# A minibinder at the helical face of a UPF0178 protein

A tyrosine is the only aromatic residue in the site studied here, a mostly helical surface of the Bacillota UPF0178 protein HMPREF9488_02140. Leucines, isoleucines and methionines share this surface with several aspartates. The binder is a 73-residue miniprotein.

Target sequence: MRLLIDGDACPNKEEVKNLAQKYGIEMIVFADYAHLLEDDYYHVVHCEVGRDSVDMQIINQARPYDLVVTQDYGLASLLLGKQVKVIHVSGMIINIDNIDQLLMSRYISAKQRRAQKHLKGPSKRTLEIKNKFLNTLENLLENKDII

Starting binder: QSPKERFFRRVLRRIRRIVDAIVADGGPGDPERRARLRSAARAEIAQVRRVRPEGVARIVLRILRLLLRLLSR

The predicted pose of the binder on its target:
């Protein structure tokens, strides 16, 4: 198992790195070159600036049973077809059983989200999402031999 | 379940069949099969564009465009 990070979407890269190191998981961050990311542990794949450049590199390089961190349901849908595991940045596991419902719920709730202005919200809500994400990620990395 | 929801569920199932066909190909695949899959993806784009591109339609179009790039050189 490798851990592949959508560098444009994933917050908390230091905490994610600490988990990957704890469980001995190879970590790869895909980011466009506008951000000069370097690290002693994770490898950075620098992508061309442009729409979908990061997504295309993730899709091309992902292998069966890799784990991808992203917020993009479109990318997730294609990765699931390649037997790639996907965790959303909210901590939700995306799989064949739930992806269609997740896509449909975005259609239903798009107006509500705009009206409520659910940007990066209060610190309490953000912390709850962060903890769920990190806890779920840790469980997936700890159980890497379970498919 | 609304008519729009039924339409998009049908499109999503077709997308999955195209992705499964790529995976079953076991690699680069033969050019004729890739051309047929590109043609199928373009046909789905045309059908989705008849629906205004908001919400799921926009997400579905993004998936189809990424898929076309995967099937292209």
């Amino acid at each position: 198992m490798r851990l592949l990070i959508d560098g444009d979407a994933c917050p908390n890269k230091e905490e994610v790195k600490n988990l990957a190191q704890k469980y001995g998981i190879e970590m790869i961050v895909f980011a466009d070159y506008a951000h000069l990311l370097e690290d002693d542990y994770y490898h950075v794949v620098h992508c061309e600036v442009g729409r979908d450049s990061v997504d295309m590199q993730i899709i091309n390089q992902a292998r069966p049973y890799d784990l991808v961190v992203t917020q993009d349901y479109g990318l997730a849908s294609l990765l699931l077809g390649k037997q790639v595991k996907v965790i959303h940045v909210s901590g939700m596991i995306i799989n064949i059983d739930n992806i269609d419902q997740l896509l449909m719920s975005r259609y239903i709730s798009a107006k509500q989200r705009r009206a409520q202005k659910h940007l990066k919200g209060p610190s309490k809500r953000t912390l709850e999402i962060k903890n769920k994400f990190l806890n779920t990620l840790e469980n997936l990395l700890e159980n890497k031999d379970i498919i | 379940q609304s008519p729009k929801e039924r339409f998009f569920r049908r499109v999503l199932r077709r997308i999955r069949r195209i992705v499964d066909a790529i995976v079953a190909d076991g690699g680069p695949g033969d050019p004729e099969r890739r051309a047929r899959l590109r043609s199928a993806a373009r046909a789905e784009i045309a059908q989705v564009r008849r629906v205004r591109p908001e919400g799921v339609a926009r997400i579905v179009l993004r998936i189809l465009r990424l898929l076309l790039r995967l099937l292209s050189r």

All structures and binding effects described here come from calculation rather than experiment. Each step introduces one or two mutations into the parent, the best design up to that point, and only an improvement is carried forward. The starting binder has no reliably predicted position on the target.

## Helix 3 near the target's Tyr107

The first step puts leucine in place of Val56 and glutamate in place of Ile59, both on binder helix 3. Without a dependable starting pose, neither old residue has contacts to assign. The modelled interaction gets much stronger, and this design becomes the parent.

Leu56 packs against the target's Met104 and Tyr107. Glu59 also lies against Tyr107, although it sits near the like charge of the target's Asp72. The longer leucine may reach a nonpolar patch that valine cannot, while glutamate's methylene groups can cover part of the ring. The two contributions cannot be separated.

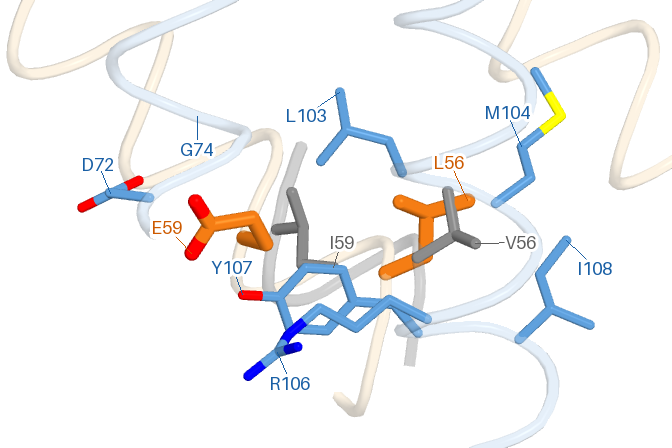
Leucine in place of Val56 and glutamate in place of Ile59 near target Asp72, Met104 and Tyr107, with old side chains gray, new ones orange and target residues blue. Each close-up shows one of several predicted models, with close polar atoms joined by dashes; a bond that most other predictions lack is treated as absent in the text.

The next mutation is tryptophan in place of Gly55, a helix 3 residue that only grazes the target's Tyr107. This design is predicted to bind much worse. Trp55 rests on the target's Ala110, and binder Glu5 and Leu70 gain contacts. However, binder Leu12, Val19 and Glu59 lose their packing on target Asp100, Lys82 and Tyr107, respectively. The large ring probably forces the binder into a less favorable position.

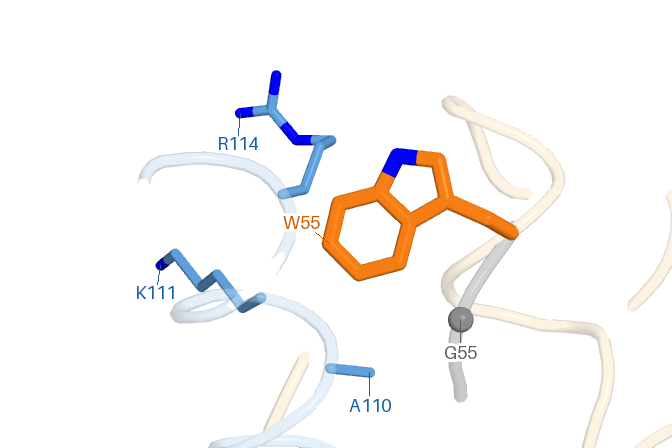
Tryptophan in place of Gly55, with the old binder laid onto the new pose, near target Ala110, Lys111 and Arg114.

## Along the length of helix 3

One step combines lysine in place of Glu59 with arginine in place of Leu70. In the parent, Glu59 lies by the target's Tyr107 and Asp72, while Leu70 brushes the target's Met56, Ile59 and Asn60. The modelled interaction gets far weaker, and no dependable pose remains. Lysine might seem a natural partner for Asp72, but the step also brings a charge to a largely nonpolar patch at the other position. Either mutation could be responsible.

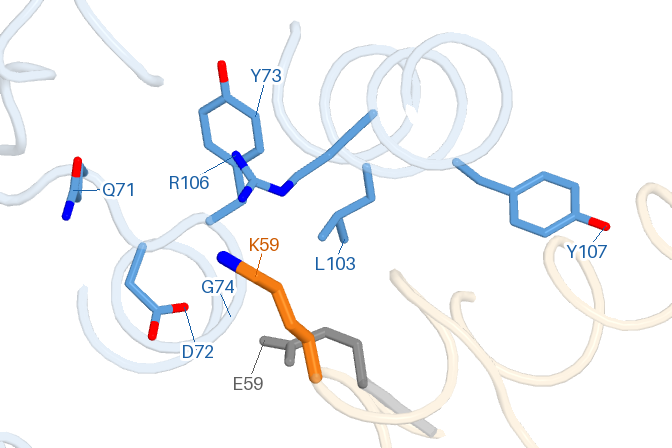
Lysine in place of Glu59, near target Asp72, Gly74 and Tyr107.

Isoleucine in place of Leu70 changes only the branching of the side chain that skims target Met56, Ile59 and Asn60. The binder is predicted to bind worse. Ile70 packs on target Met56 and Ile59, but binder Arg73 leaves the target's Asn60. Branching next to the backbone suits a helix less well, which may offset the closer packing.

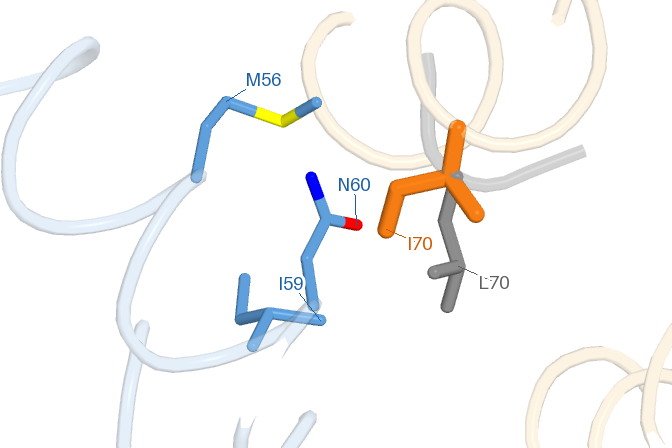
Isoleucine in place of Leu70, near target Met56, Ile59 and Asn60.

The binder's Arg65 forms a salt bridge with the target's Asp52. With threonine in place of Arg65, the modelled interaction gets weaker. Thr65 makes no persistent contact, and Arg73 again comes away from Asn60. A short, neutral side chain presumably cannot replace a long, positive one at this acidic part of the target.

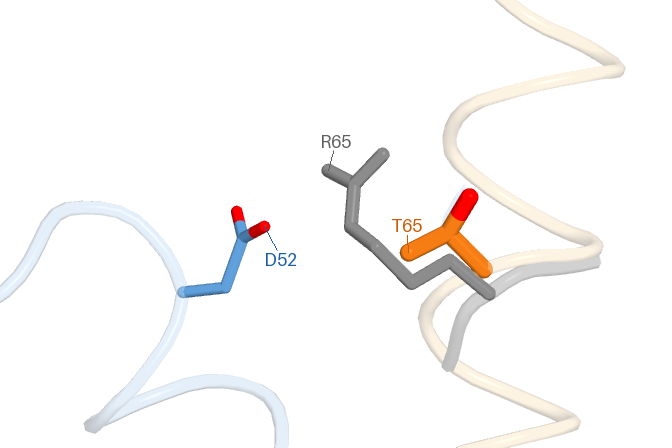
Threonine in place of Arg65, near target Asp52.

Isoleucine in place of Glu59 comes next, together with asparagine in place of Leu70. These replace the binder's contact with Tyr107 beside Asp72 and its light touch around Met56. The design is predicted to bind far worse and cannot be placed reliably. Undoing part of the first step may be costly, as may a polar amide facing nonpolar residues, but the pairing leaves the cause open.

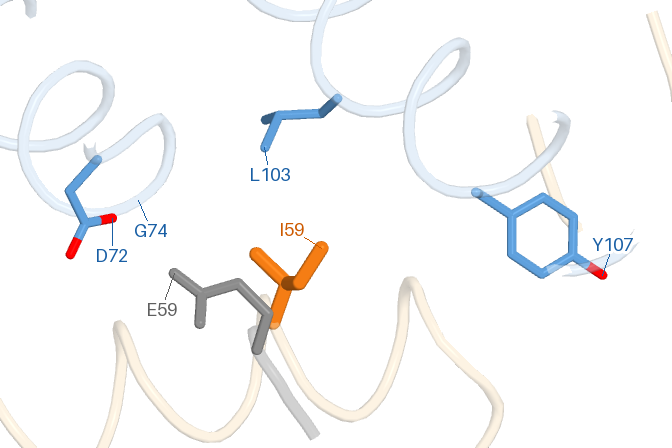
Isoleucine in place of Glu59, near target Asp72, Leu103 and Tyr107.

## Helix 1 and the surface around Asp100

On binder helix 1, Leu12 packs against the target's Asp100 and Leu103. Valine in place of Leu12 makes the modelled interaction much weaker, leaving no settled pose. Valine is shorter and less favorable in a helix, so it may fill this space poorly or disturb the backbone.

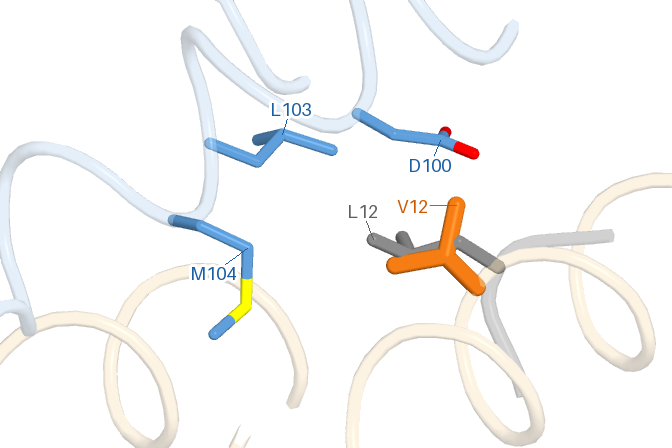
Valine in place of Leu12, near target Asp100, Leu103 and Met104.

Lysine in place of Arg14 alters a helix 1 residue with no lasting target contact. Predicted binding is essentially unchanged, and the parent stays. Lys14 is equally uninvolved, while binder Leu70 settles on target Ile59 and binder Arg73 loses Asn60. A swap that conserves charge away from the interface probably matters little. Since the Arg73 contact also disappears here, its loss alone is unlikely to explain the earlier declines.

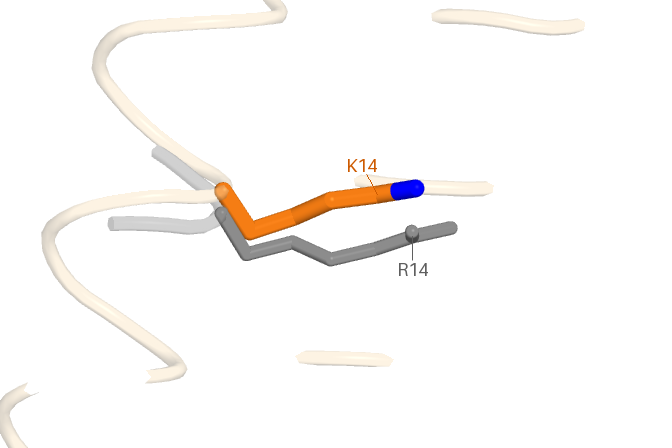
Lysine in place of Arg14, with no target residue close enough to be drawn.

The following step introduces phenylalanine in place of Leu12 and asparagine in place of Arg16. Leu12 rests on target Asp100 and Leu103, and Arg16 forms a salt bridge with that same aspartate. The modelled interaction gets far weaker, with no trustworthy pose. The ring may crowd the interface, and asparagine cannot supply the positive charge, but neither effect is isolated.

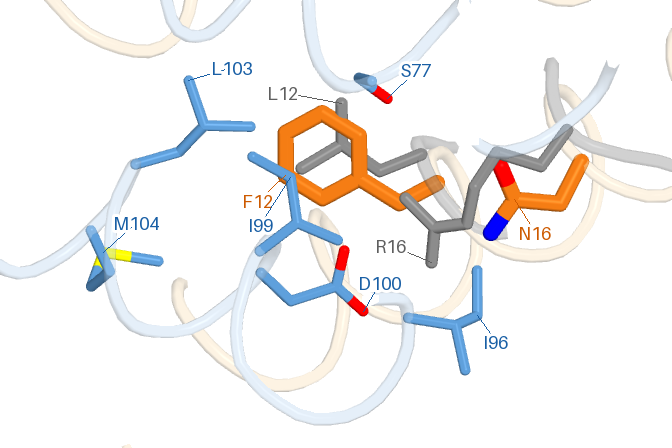
Phenylalanine in place of Leu12 and asparagine in place of Arg16, near target Ile96, Asp100 and Leu103.

## Helix 3 around the target's Leu78

The binder's Ile63 sits against target Gly74, Leu78 and Leu103. With phenylalanine in place of Ile63, the design is predicted to bind much worse and loses its defined position. Glycine lets a partner approach the target backbone closely, and a rigid ring is probably too bulky for that fit.

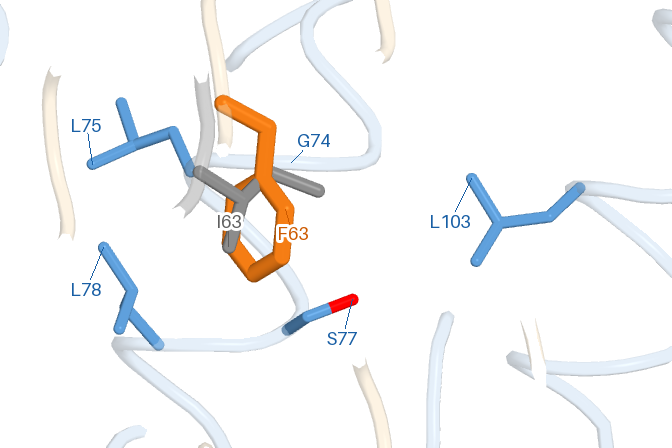
Phenylalanine in place of Ile63, near target Gly74, Leu78 and Leu103.

Methionine in place of Leu66 changes a binder residue that packs on target Asp52, Met56 and Leu78. The modelled interaction gets stronger, and this design becomes the parent. Met66 keeps those contacts and also reaches the target's Asp55, while binder Leu70 now packs on target Ile59. The longer, unbranched side chain likely follows this mixed surface more closely and may help the helix settle.

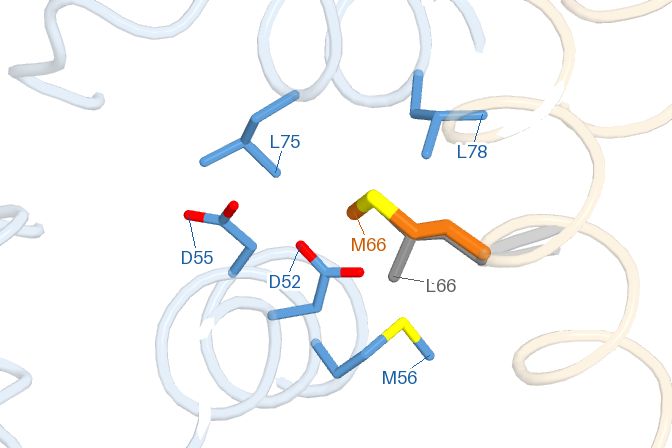
Methionine in place of Leu66, near target Asp52, Asp55, Met56 and Leu78.

Isoleucine in place of Leu70 returns in this new parent, where the leucine rests on target Ile59 and Asn60. The result is again predicted to bind worse. Ile70 retains only the isoleucine contact. Binder Leu56 gains the target's Leu103, but binder Arg62 approaches the like charge of target Arg51. The decline in both backgrounds suggests that leucine's shape or helical preference matters more than the amount of contact.

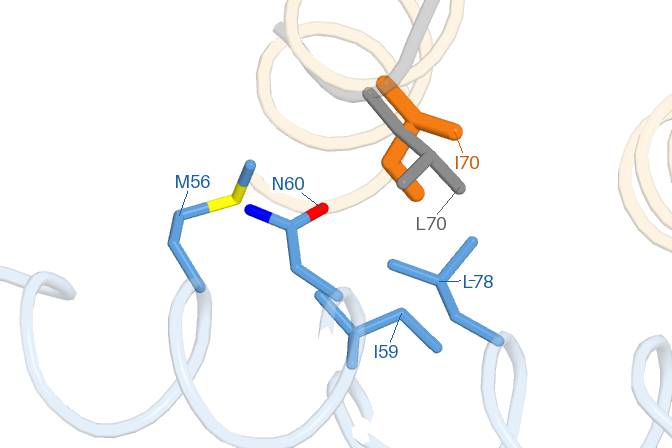
Isoleucine in place of Leu70, near target Met56, Ile59 and Asn60.

Binder Ile63 now contacts target Gly74 and Leu78. Methionine in place of Ile63 leaves the modelled interaction about the same and is not retained. Met63 stays on Gly74 but gives up Leu78. Its flexible chain can presumably adapt to a space that phenylalanine cannot.

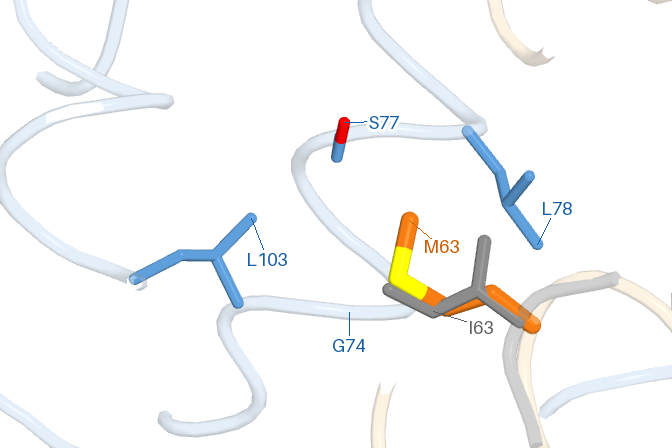
Methionine in place of Ile63, near target Gly74, Ser77 and Leu78.

## Both helices and the terminal residue

Glutamine in place of Glu5, on binder helix 1, is paired with isoleucine in place of Glu59. Glu5 packs on the target's Met104, and Glu59 on Tyr107 near Asp72. The modelled interaction gets much weaker, and the pose becomes uncertain. Every replacement of Glu59 has now accompanied a large decline. This hints that the glutamate is useful despite the nearby aspartate, although each case includes a second mutation.

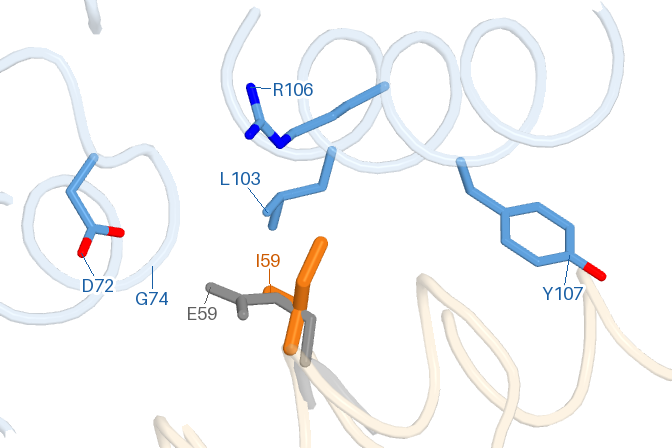
Isoleucine in place of Glu59, near target Asp72, Arg106 and Tyr107.

The binder's Leu67, on helix 3, makes only glancing contact with the target's Leu78. Methionine in place of Leu67 gives a design predicted to bind far worse. Met67 touches Leu78 just as lightly, so its own contacts do not explain the result.

Elsewhere, binder Arg9, Arg16 and Val19 lose their packing on target Asp100, Gly81 and Lys82, respectively. Val19 moves to Leu78, binder Leu56 gains Leu103, and Glu59 forms a hydrogen bond to the target's Gly74 backbone. Leu67 may help set how the binder's helices sit together.

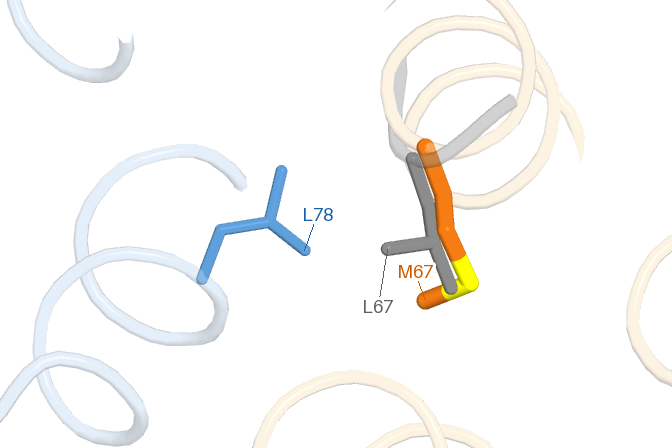
Methionine in place of Leu67, near target Leu78.

Valine in place of Leu12 is repeated in the Met66 parent, where the leucine still contacts target Asp100 and Leu103. Once more the modelled interaction gets much weaker. Val12 keeps both partners, and binder Arg16 and Leu70 gain target Ile96 and Met56. However, binder Arg9 loses its hydrogen bond to Gln101, Arg16 leaves Gly81, and Glu59 leaves Tyr107. The shorter side chain may hold its contacts only by shifting the binder.

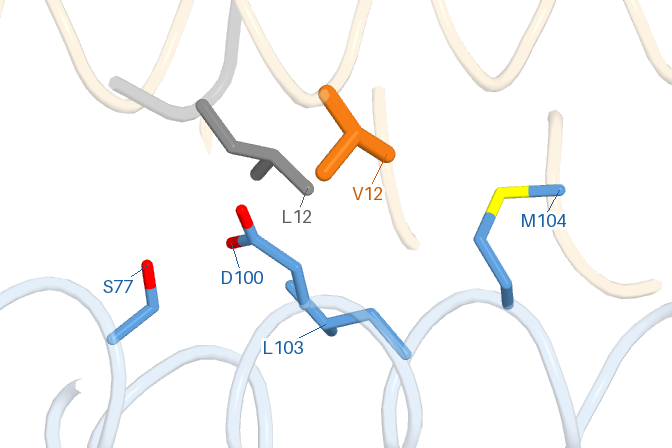
Valine in place of Leu12, near target Asp100, Leu103 and Met104.

The binder ends in a loop residue, Arg73, which has no consistent target contact in this parent. Glutamate in place of Arg73 makes no appreciable difference to predicted binding and is not kept. Glu73 also stays free of the target, which probably explains why reversing the charge is tolerated.

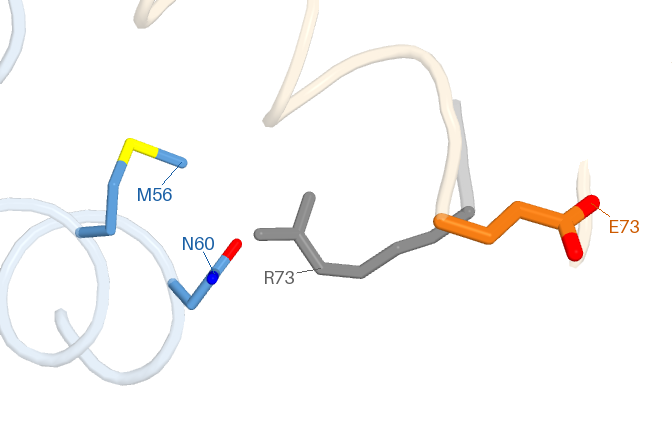
Glutamate in place of Arg73, near target Met56 and Asn60.

Methionine in place of Ile63 is then combined with serine in place of Arg73. The isoleucine lies on target Gly74 and Leu78, while the arginine is unengaged. The modelled interaction holds level, and the parent stands. Met63 again retains only Gly74, and Ser73 finds no steady partner, consistent with the tolerance each position shows separately.

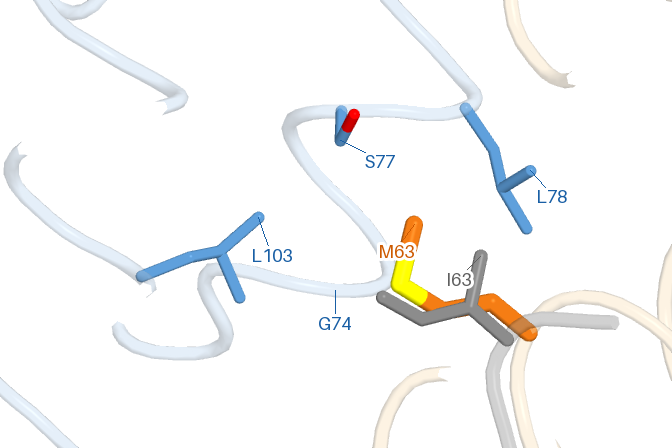
Methionine in place of Ile63, near target Gly74, Leu78 and Leu103.

## The resulting interface

The best design carries leucine in place of Val56, glutamate in place of Ile59 and methionine in place of Leu66. It is predicted to bind far better than the starting binder, with a confidently modelled interface.

Final binder: QSPKERFFRRVLRRIRRIVDAIVADGGPGDPERRARLRSAARAEIAQVRRVRPEGLAREVLRILRMLLRLLSR

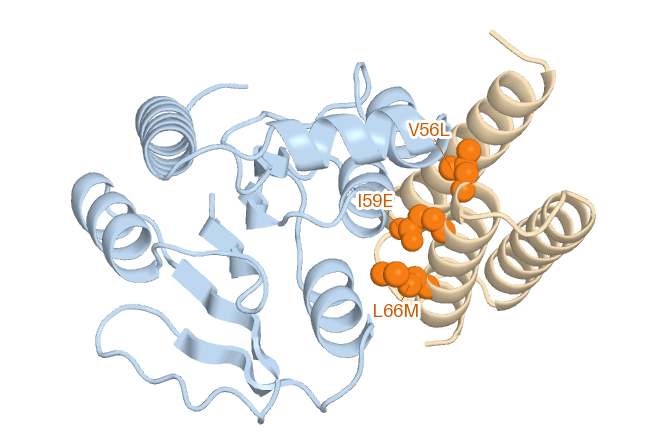
The whole final complex, with the target pale blue, the binder pale orange and the side chains that differ from the start as orange spheres.

## What the predictions favor

On binder helix 3, the predictions favor nonpolar side chains of moderate size. Leu56 covers target Met104 and Tyr107, isoleucine or methionine at 63 fits against Gly74, Met66 spans the surface from Asp52 to Leu78, and Leu70 meets target Ile59. Glu59 beside Tyr107 appears worth keeping, though it is never changed alone. Positive charge suits the acidic region: binder Arg62 pairs with Asp52, Asp55 and Asp72. Arginine is also preferred over threonine at 65, although its salt bridge is seen only in the earlier parent.

On helix 1, the predictions favor leucine at 12 against target Asp100 and Leu103. In the final model it is flanked by Arg9, hydrogen-bonded to Gln101, and Arg16, in a salt bridge with Asp100. Binder Val19 and Val23 extend the interface to the target's Lys82.

The modelled results argue against large rings at binder positions 55 and 63, valine at 12, isoleucine at 70 and methionine at 67. Positions 14 and 73, which lack steady target contacts, tolerate the substitutions tried.